# Substitutions at the interface of an antibody Fv and a CBM-cenC domain-containing protein

The starting design was an antibody Fv that could not be placed reliably on its target, a CBM-cenC domain-containing protein from *Flammeovirga yaeyamensis*. Every structure and binding outcome here was computed, not measured.

Target sequence, possibly a single domain: MGDWETTGKVKLMTKKGSFDGQNHIKLSPNSEATISKTIKLKPNTTYILSAYARLPNSDGKTIYENGWLGVKNYGAGQQPIIKYFKNDWYRQSILFTTGSNANKTLVYFTNKWKKHEVRVDHFELIESPSLKDSSI

Starting design: VH: EVQLVESGGGLVQPGGSLRLSCAASGFIFSLYIIHWVRQAPGKGLEWVASINAYFGETSYADSVKGRFTISADTSKNTAYLQMNSLRAEDTAVYYCARTDLSIGGIGFDYWGQGTLVTVSS VL: DIQMTQSPSSLSASVGDRVTITCRASQSIGNDLAWYQQKPGKAPKLLIYSASTLFSGVPSRFSGSRSGTDFTLTISSLQPEDFATYYCQQTFNGPLEGGTFGQGTKVEIK

The predicted pose of the binder on its target:
Amino acid sequence: MGDWETTGKVKLMTKKGSFDGQNHIKLSPNSEATISKTIKLKPNTTYILSAYARLPNSDGKTIYENGWLGVKNYGAGQQPIIKYFKNDWYRQSILFTTGSNANKTLVYFTNKWKKHEVRVDHFELIESPSLKDSSI
Amino acid sequence: EVQLVESGGGLVQPGGSLRLSCAASGFIFSLYIIHWVRQAPGKGLEWVASINAYFGETSYADSVKGRFTISADTSKNTAYLQMNSLRAEDTAVYYCARTDLSIGGIGFDYWGQGTLVTVSS
Amino acid sequence: DIQMTQSPSSLSASVGDRVTITCRASQSIGNDLAWYQQKPGKAPKLLIYSASTLFSGVPSRFSGSRSGTDFTLTISSLQPEDFATYYCQQTFNGPLEGGTFGQGTKVEIK
């Protein structure tokens, strides 16, 4: 977990049970357990944030209890999130475009479940071109 | 301007196959989710399939799993719906649409004009 | 499975009327709801997303609200171009998992 910050009960887990045979992160229930990182990003630039997550106690149906991948402080007013709800490892992604000041962009994953853990792995942050850059 | 243009609709016999195309312009195709939504004559809207054009992840409605395949060719800014083992209940106007990944919970912000698929003997 | 129950199925109204359309979710979906307008022979157009946020270019006479699992689309003063069928869509499971649409509400001229 190195340079990531944590709140609530967060644990680094060994290869067994991980998405890709590497370590993964366990977020305990009922504390909004969170792993986060502050990153300096380029202004006016589009990024893709993604992660794999698994909800071991989910029945795979539509439920309100979930894990949230999110980003904020990227120089725009919206705070996009995406929710995880399946008991199998799968990817979700957020696309966001930074404003003029993205020097303290916060990326995070929070367990919103009261009763059950969430497991997360394989965070990626990928720079993508804007529409203006793609016109060539 | 954002445009989505469907093509490939037509008349096909039950059990037959058809491939629909959704040609996109005016946006960076690989940064969006592309959807197929259908509407049977006189009926409401039914989601069919979706693809994340960057990562290639797909999802399907239960009614079409195993019969329909969504794909994308980012070099051509085009999504496809391969429809196999067609049935009479697949008769509908097929729309393609997109979702902006940057705003979770946003519905389908731009739609094409639709292409009619008729499955009839 | 999340079911969306839309009411009424149709209504008749005059230009200038205040029109209200309701959509109820079978479970809590937060604000993950969109509203669409569809005219005959045309594709749907997005009006509102996230329950209450007006999509770019949509007239301000359209508004959306939420109370628990009940969602309301309001047209404050109906215009001739607003006679159409309106659909809600839940988007709770994210953009890759397609959402359930309501069955539609047809708004007709009285």

The prefixes H: and L: mark the binder's heavy and light chains, and target residues have no prefix. Numbering is sequential along each chain and follows no antibody scheme. Each mutant was made from, and compared with, the working design, meaning the best one so far.

## The heavy-chain loops, CDR-L1 and CDR-L3

The first mutant combined H:Tyr54Val, H:Ile103Tyr and L:Gln27Ser and was predicted to be harmful. Neither it nor its parent had a dependable pose, so contacts could not explain the result.

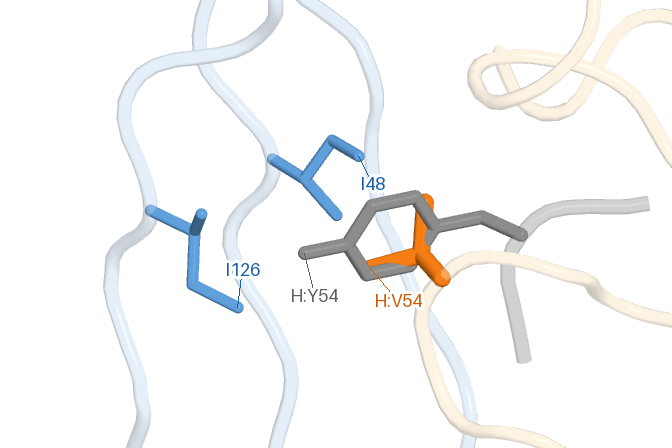
H:Tyr54Val is shown with the old side chain in gray, the new one in orange, and target residues Ile48 and Ile126 in blue. Each close-up shows one of several predicted models, with close polar atoms joined by dashes; the text counts only contacts that most of the models share.

With L:Phe92Tyr and L:Pro95Asn, the modelled interface improved, and both CDR-L3 substitutions were carried forward. A defined pose emerged in which L:Tyr92 rested against Phe85 and L:Asn95 formed a backbone hydrogen bond with Gln92, on a target strand. Replacing proline frees the backbone and restores its amide hydrogen, which may have helped, but neither substitution was tested alone.

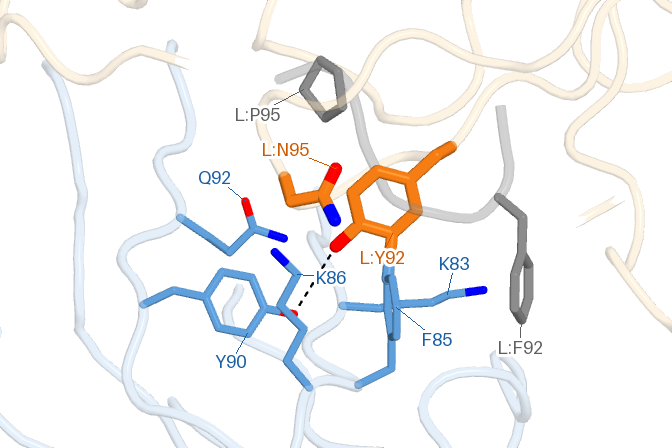
L:Phe92Tyr and L:Pro95Asn are shown near Phe85 and Gln92, with the old binder laid onto the new pose.

H:Ile28Phe, H:Glu57Asp and H:Asp100Glu were together predicted to be harmless, but offered no advantage and were dropped. In CDR-H1, H:Phe28 kept Leu131 and exchanged Ser130 for Ser134. In CDR-H2, the shorter H:Asp57 retained the salt bridge to Arg91 but lost a hydrogen bond to Tyr52. In CDR-H3, H:Glu100 newly reached Leu95 and H:Ile103 met Pro80, while H:Leu31 in CDR-H1 left Ile48. These gains and losses may have cancelled out.

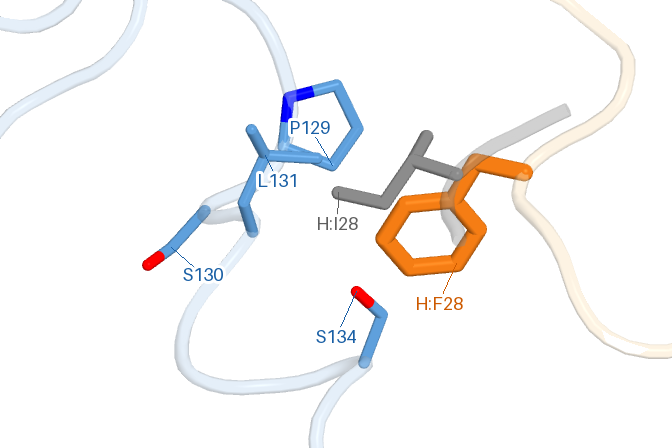
H:Ile28Phe is shown beside Ser130, Leu131 and Ser134.

The modelled interface deteriorated sharply with H:Ser102Gly, L:Gly94Asp and L:Asn95Asp. Previously, H:Ser102 had grazed Pro80 and Leu95, L:Gly94 had brushed Ile82 and Gln92, and L:Asn95 had bonded to Gln92. The mutant had no reliable placement. Adjacent carboxylates may have been costly to bury here, although added flexibility in CDR-H3 could also have contributed.

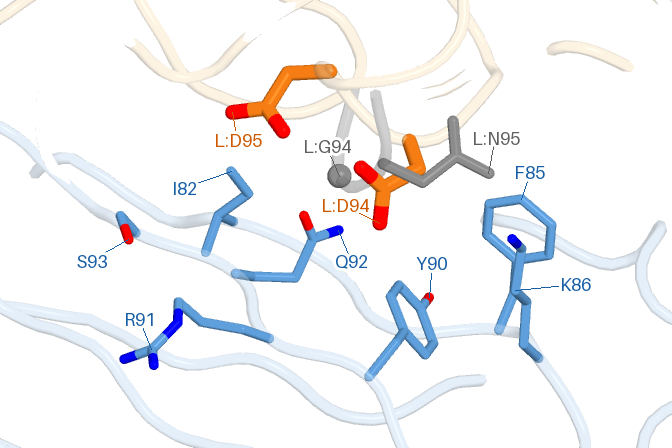
L:Gly94Asp and L:Asn95Asp are laid onto the earlier pose near Ile82, Phe85 and Gln92.

L:Gly30Asp, alone in CDR-L1, was predicted to be very harmful. The glycine had made no consistent target contact, yet the pose became uncertain without it, so lost contacts did not account for the outcome. The loop may need glycine's conformational freedom, or may tolerate a negative charge poorly.

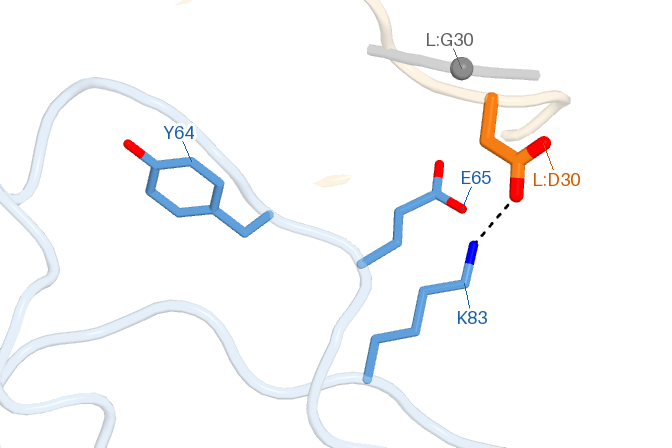
L:Gly30Asp is shown with Tyr64, Glu65 and Lys83.

## Around target Arg91 and Gln78

Pairing H:Glu57Trp with H:Ile103His made the modelled interface deteriorate severely. H:Glu57 had held Arg91 and Tyr52, whereas H:Ile103 had only skimmed Gln78, and no dependable pose survived their replacement. Tryptophan cannot form a salt bridge, making the lost charge pair a plausible, though unisolated, cause.

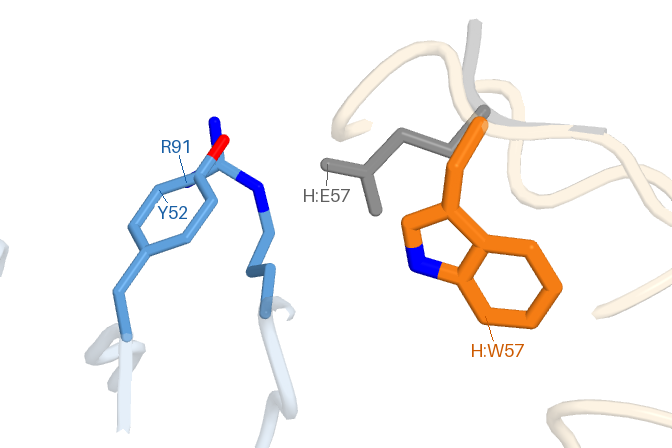
H:Glu57Trp is laid onto the earlier pose beside Tyr52 and Arg91.

H:Phe27Ile with H:Ile103Tyr was predicted to be harmful. The CDR-H1 residue remained in marginal contact with Leu131, and the tyrosine lay more fully against Gln78 than isoleucine had. These contacts did not explain the decline, although removing the phenylalanine may have weakened the internal support of CDR-H1.

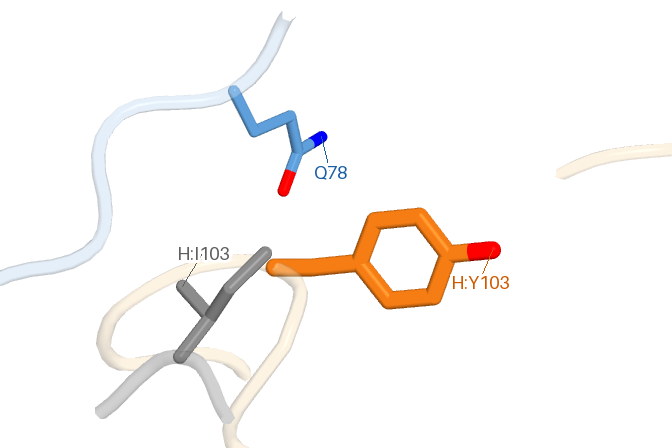
H:Ile103Tyr is shown next to Gln78.

The mutant carrying H:Glu57Leu and L:Asn95Leu was predicted to be highly harmful. Hydrophobic side chains replaced the polar partners of Arg91, Tyr52 and Gln92, and the binder could no longer be placed with confidence. This fitted a preference for an acid opposite Arg91, but the light-chain substitution could have shared responsibility.

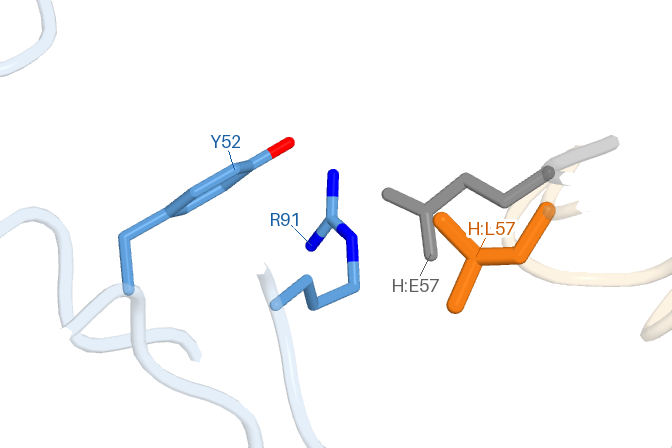
H:Glu57Leu is laid onto the earlier pose with Tyr52 and Arg91.

## Around target Ile63, Gln78 and the Arg91–Leu95 strand

L:Ile29Ala was predicted to be helpful and entered the working design. Isoleucine had scarcely reached Ile63, in a target loop, whereas alanine settled against it, suggesting that a smaller side chain let CDR-L1 approach more closely. Elsewhere, H:Ser102 gained packing against Leu95 and H:Ile28 lost Ser130.

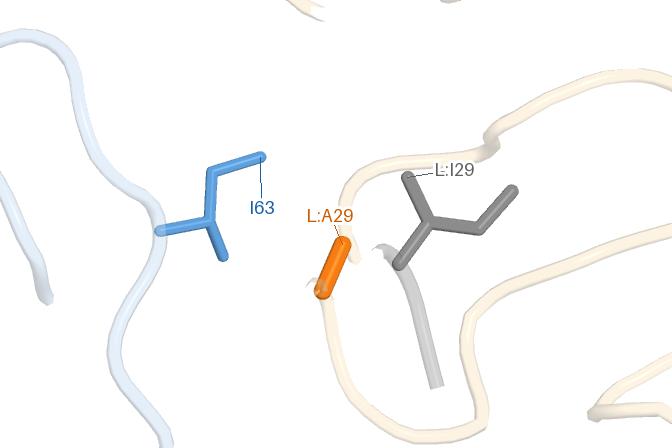
L:Ile29Ala is shown beside Ile63.

The modelled interface deteriorated with H:Ile103Leu alone. The faint contact with Gln78 disappeared, and leucine found no regular partner. So small a loss explained little, and the altered branching may also have affected the shape of CDR-H3.

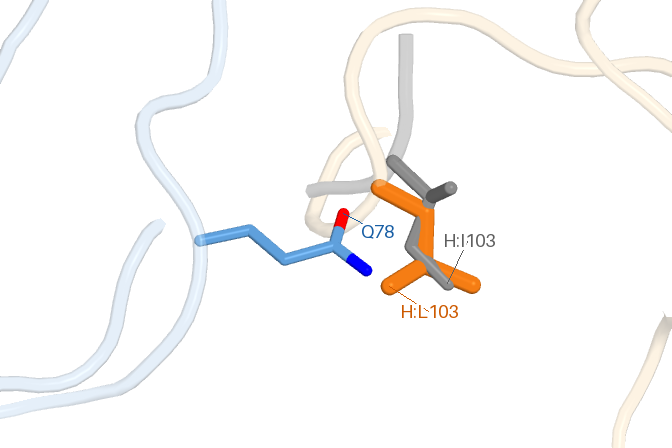
H:Ile103Leu is shown with Gln78.

Together, H:Asn52Leu, H:Leu101Val and L:Asn95Tyr were predicted to be strongly harmful. In CDR-H2, H:Leu52 lost asparagine's slight contact with Ser93, and in CDR-H3, H:Val101 traded Ser93 for Ile94 and Leu95. L:Asn95 had by then lain against Phe85, but the tyrosine met Arg91 and Gln92. The pose shifted, with H:Ile28 regaining Ser130 and H:Tyr32 reaching Leu95. The new contacts apparently did not compensate for the rearrangement.

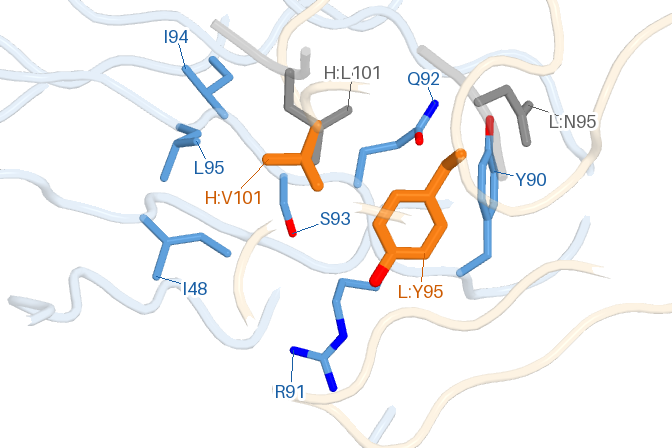
L:Asn95Tyr and H:Leu101Val are shown with Arg91, Gln92, Ser93, Ile94 and Leu95.

A large deterioration of the modelled interface followed H:Leu31Glu, H:Ser102Pro and L:Tyr92Ser. H:Leu31 had nestled among Ile48, Leu95 and Ser128, with H:Ser102 against Leu95 and L:Tyr92 now against Ile63. The mutant lacked a trustworthy pose. Charge on a hydrophobic patch, a constrained backbone and the loss of an aromatic ring were all possible causes.

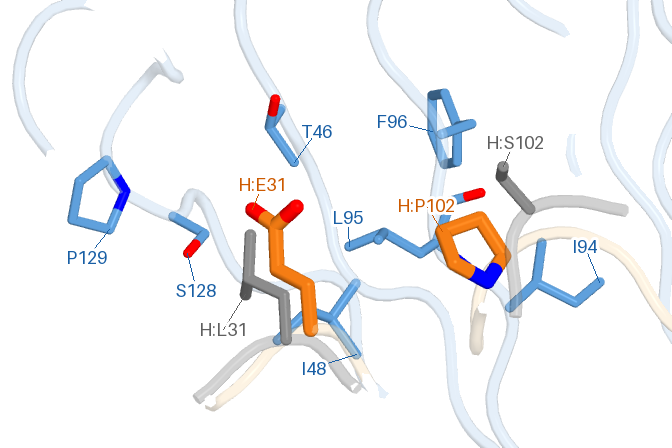
H:Leu31Glu and H:Ser102Pro are laid onto the earlier pose near Ile48, Leu95 and Ser128.

On its own, L:Asn95Phe was predicted to be harmful. Packing moved from Phe85 to Gln92. As with the earlier leucine and tyrosine mutants, the outcome suggested that this site suited a compact polar residue better than a bulky one.

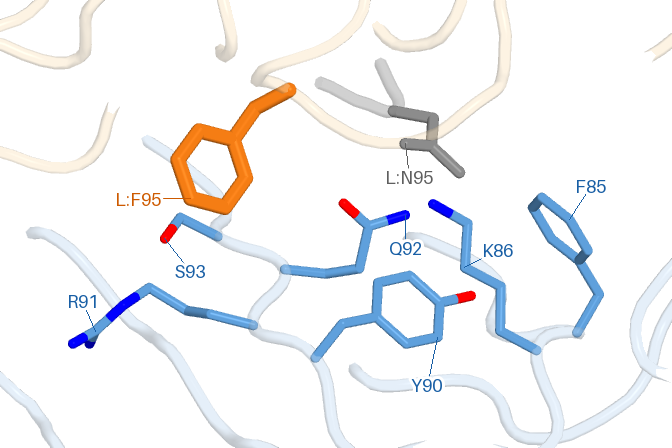
L:Asn95Phe is shown among Phe85, Arg91, Gln92 and Ser93.

With H:Asn52Phe, H:Ile103Leu and L:Gly94Ser, the modelled interface improved greatly, and all three were kept. H:Phe52 lay against Ser93, which asparagine had only grazed. L:Ser94 replaced glycine's glancing contacts with a hydrogen bond to Gln92. Its neighbour L:Asn95 regained the backbone hydrogen bond to Gln92, packed against Ser93 and bonded to that residue's backbone. H:Leu103 again had no steady partner and had been unfavorable alone, so the benefit probably came from one or both of the other substitutions.

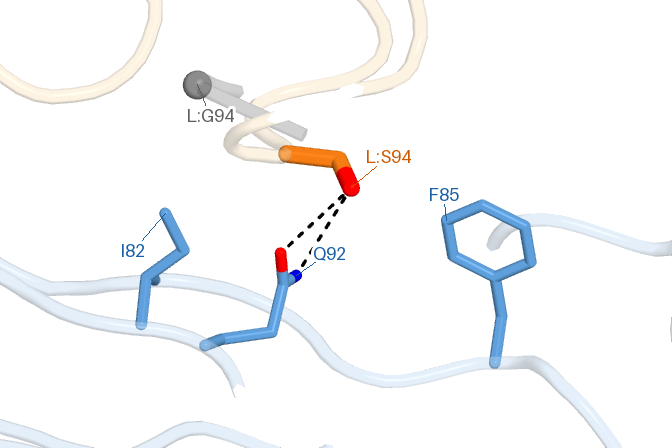
L:Gly94Ser is shown with Ile82, Phe85 and Gln92.

## The whole interface

This last mutant was the best design overall, with a confidently modelled interface that was greatly improved over the start. It carried H:Asn52Phe, H:Ile103Leu, L:Ile29Ala, L:Phe92Tyr, L:Gly94Ser and L:Pro95Asn.

Final design: VH: EVQLVESGGGLVQPGGSLRLSCAASGFIFSLYIIHWVRQAPGKGLEWVASIFAYFGETSYADSVKGRFTISADTSKNTAYLQMNSLRAEDTAVYYCARTDLSLGGIGFDYWGQGTLVTVSS VL: DIQMTQSPSSLSASVGDRVTITCRASQSAGNDLAWYQQKPGKAPKLLIYSASTLFSGVPSRFSGSRSGTDFTLTISSLQPEDFATYYCQQTYNSNLEGGTFGQGTKVEIK

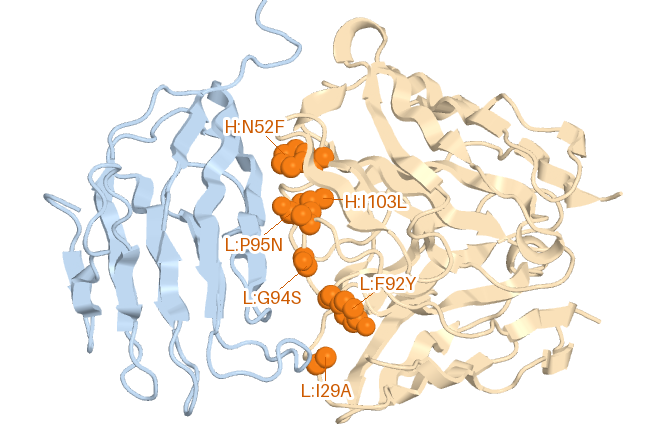
The final complex is shown with the target in pale blue, the binder in pale orange, and side chains that differ from the start as orange spheres.

The predictions favored hydrophobic and aromatic side chains over the target's strands: H:Leu31 on Ile48 and Leu95, H:Tyr54 and H:Phe55 on Ile126, H:Phe52 on Ser93, and H:Leu101 on Ile94. At Ile63 they favored the small L:Ala29, alongside L:Ile2 and L:Tyr92. Compact, neutral polar residues suited CDR-L3, where L:Asn93 paired with the backbone of Lys83, L:Ser94 bonded to Gln92, and L:Asn95 bonded to Gln92 and Ser93. Acids fitted where they had basic partners, with H:Glu57 facing Arg91, L:Asp32 facing Lys83 and L:Glu97 facing Lys86.

The predictions argued most directly against aspartate in place of L:Gly30 and phenylalanine in place of L:Asn95. Less certainly, because these substitutions came in combinations, they disfavored removing the acid opposite Arg91, placing charge on the Ile48–Leu95 patch, and introducing acids beside Gln92.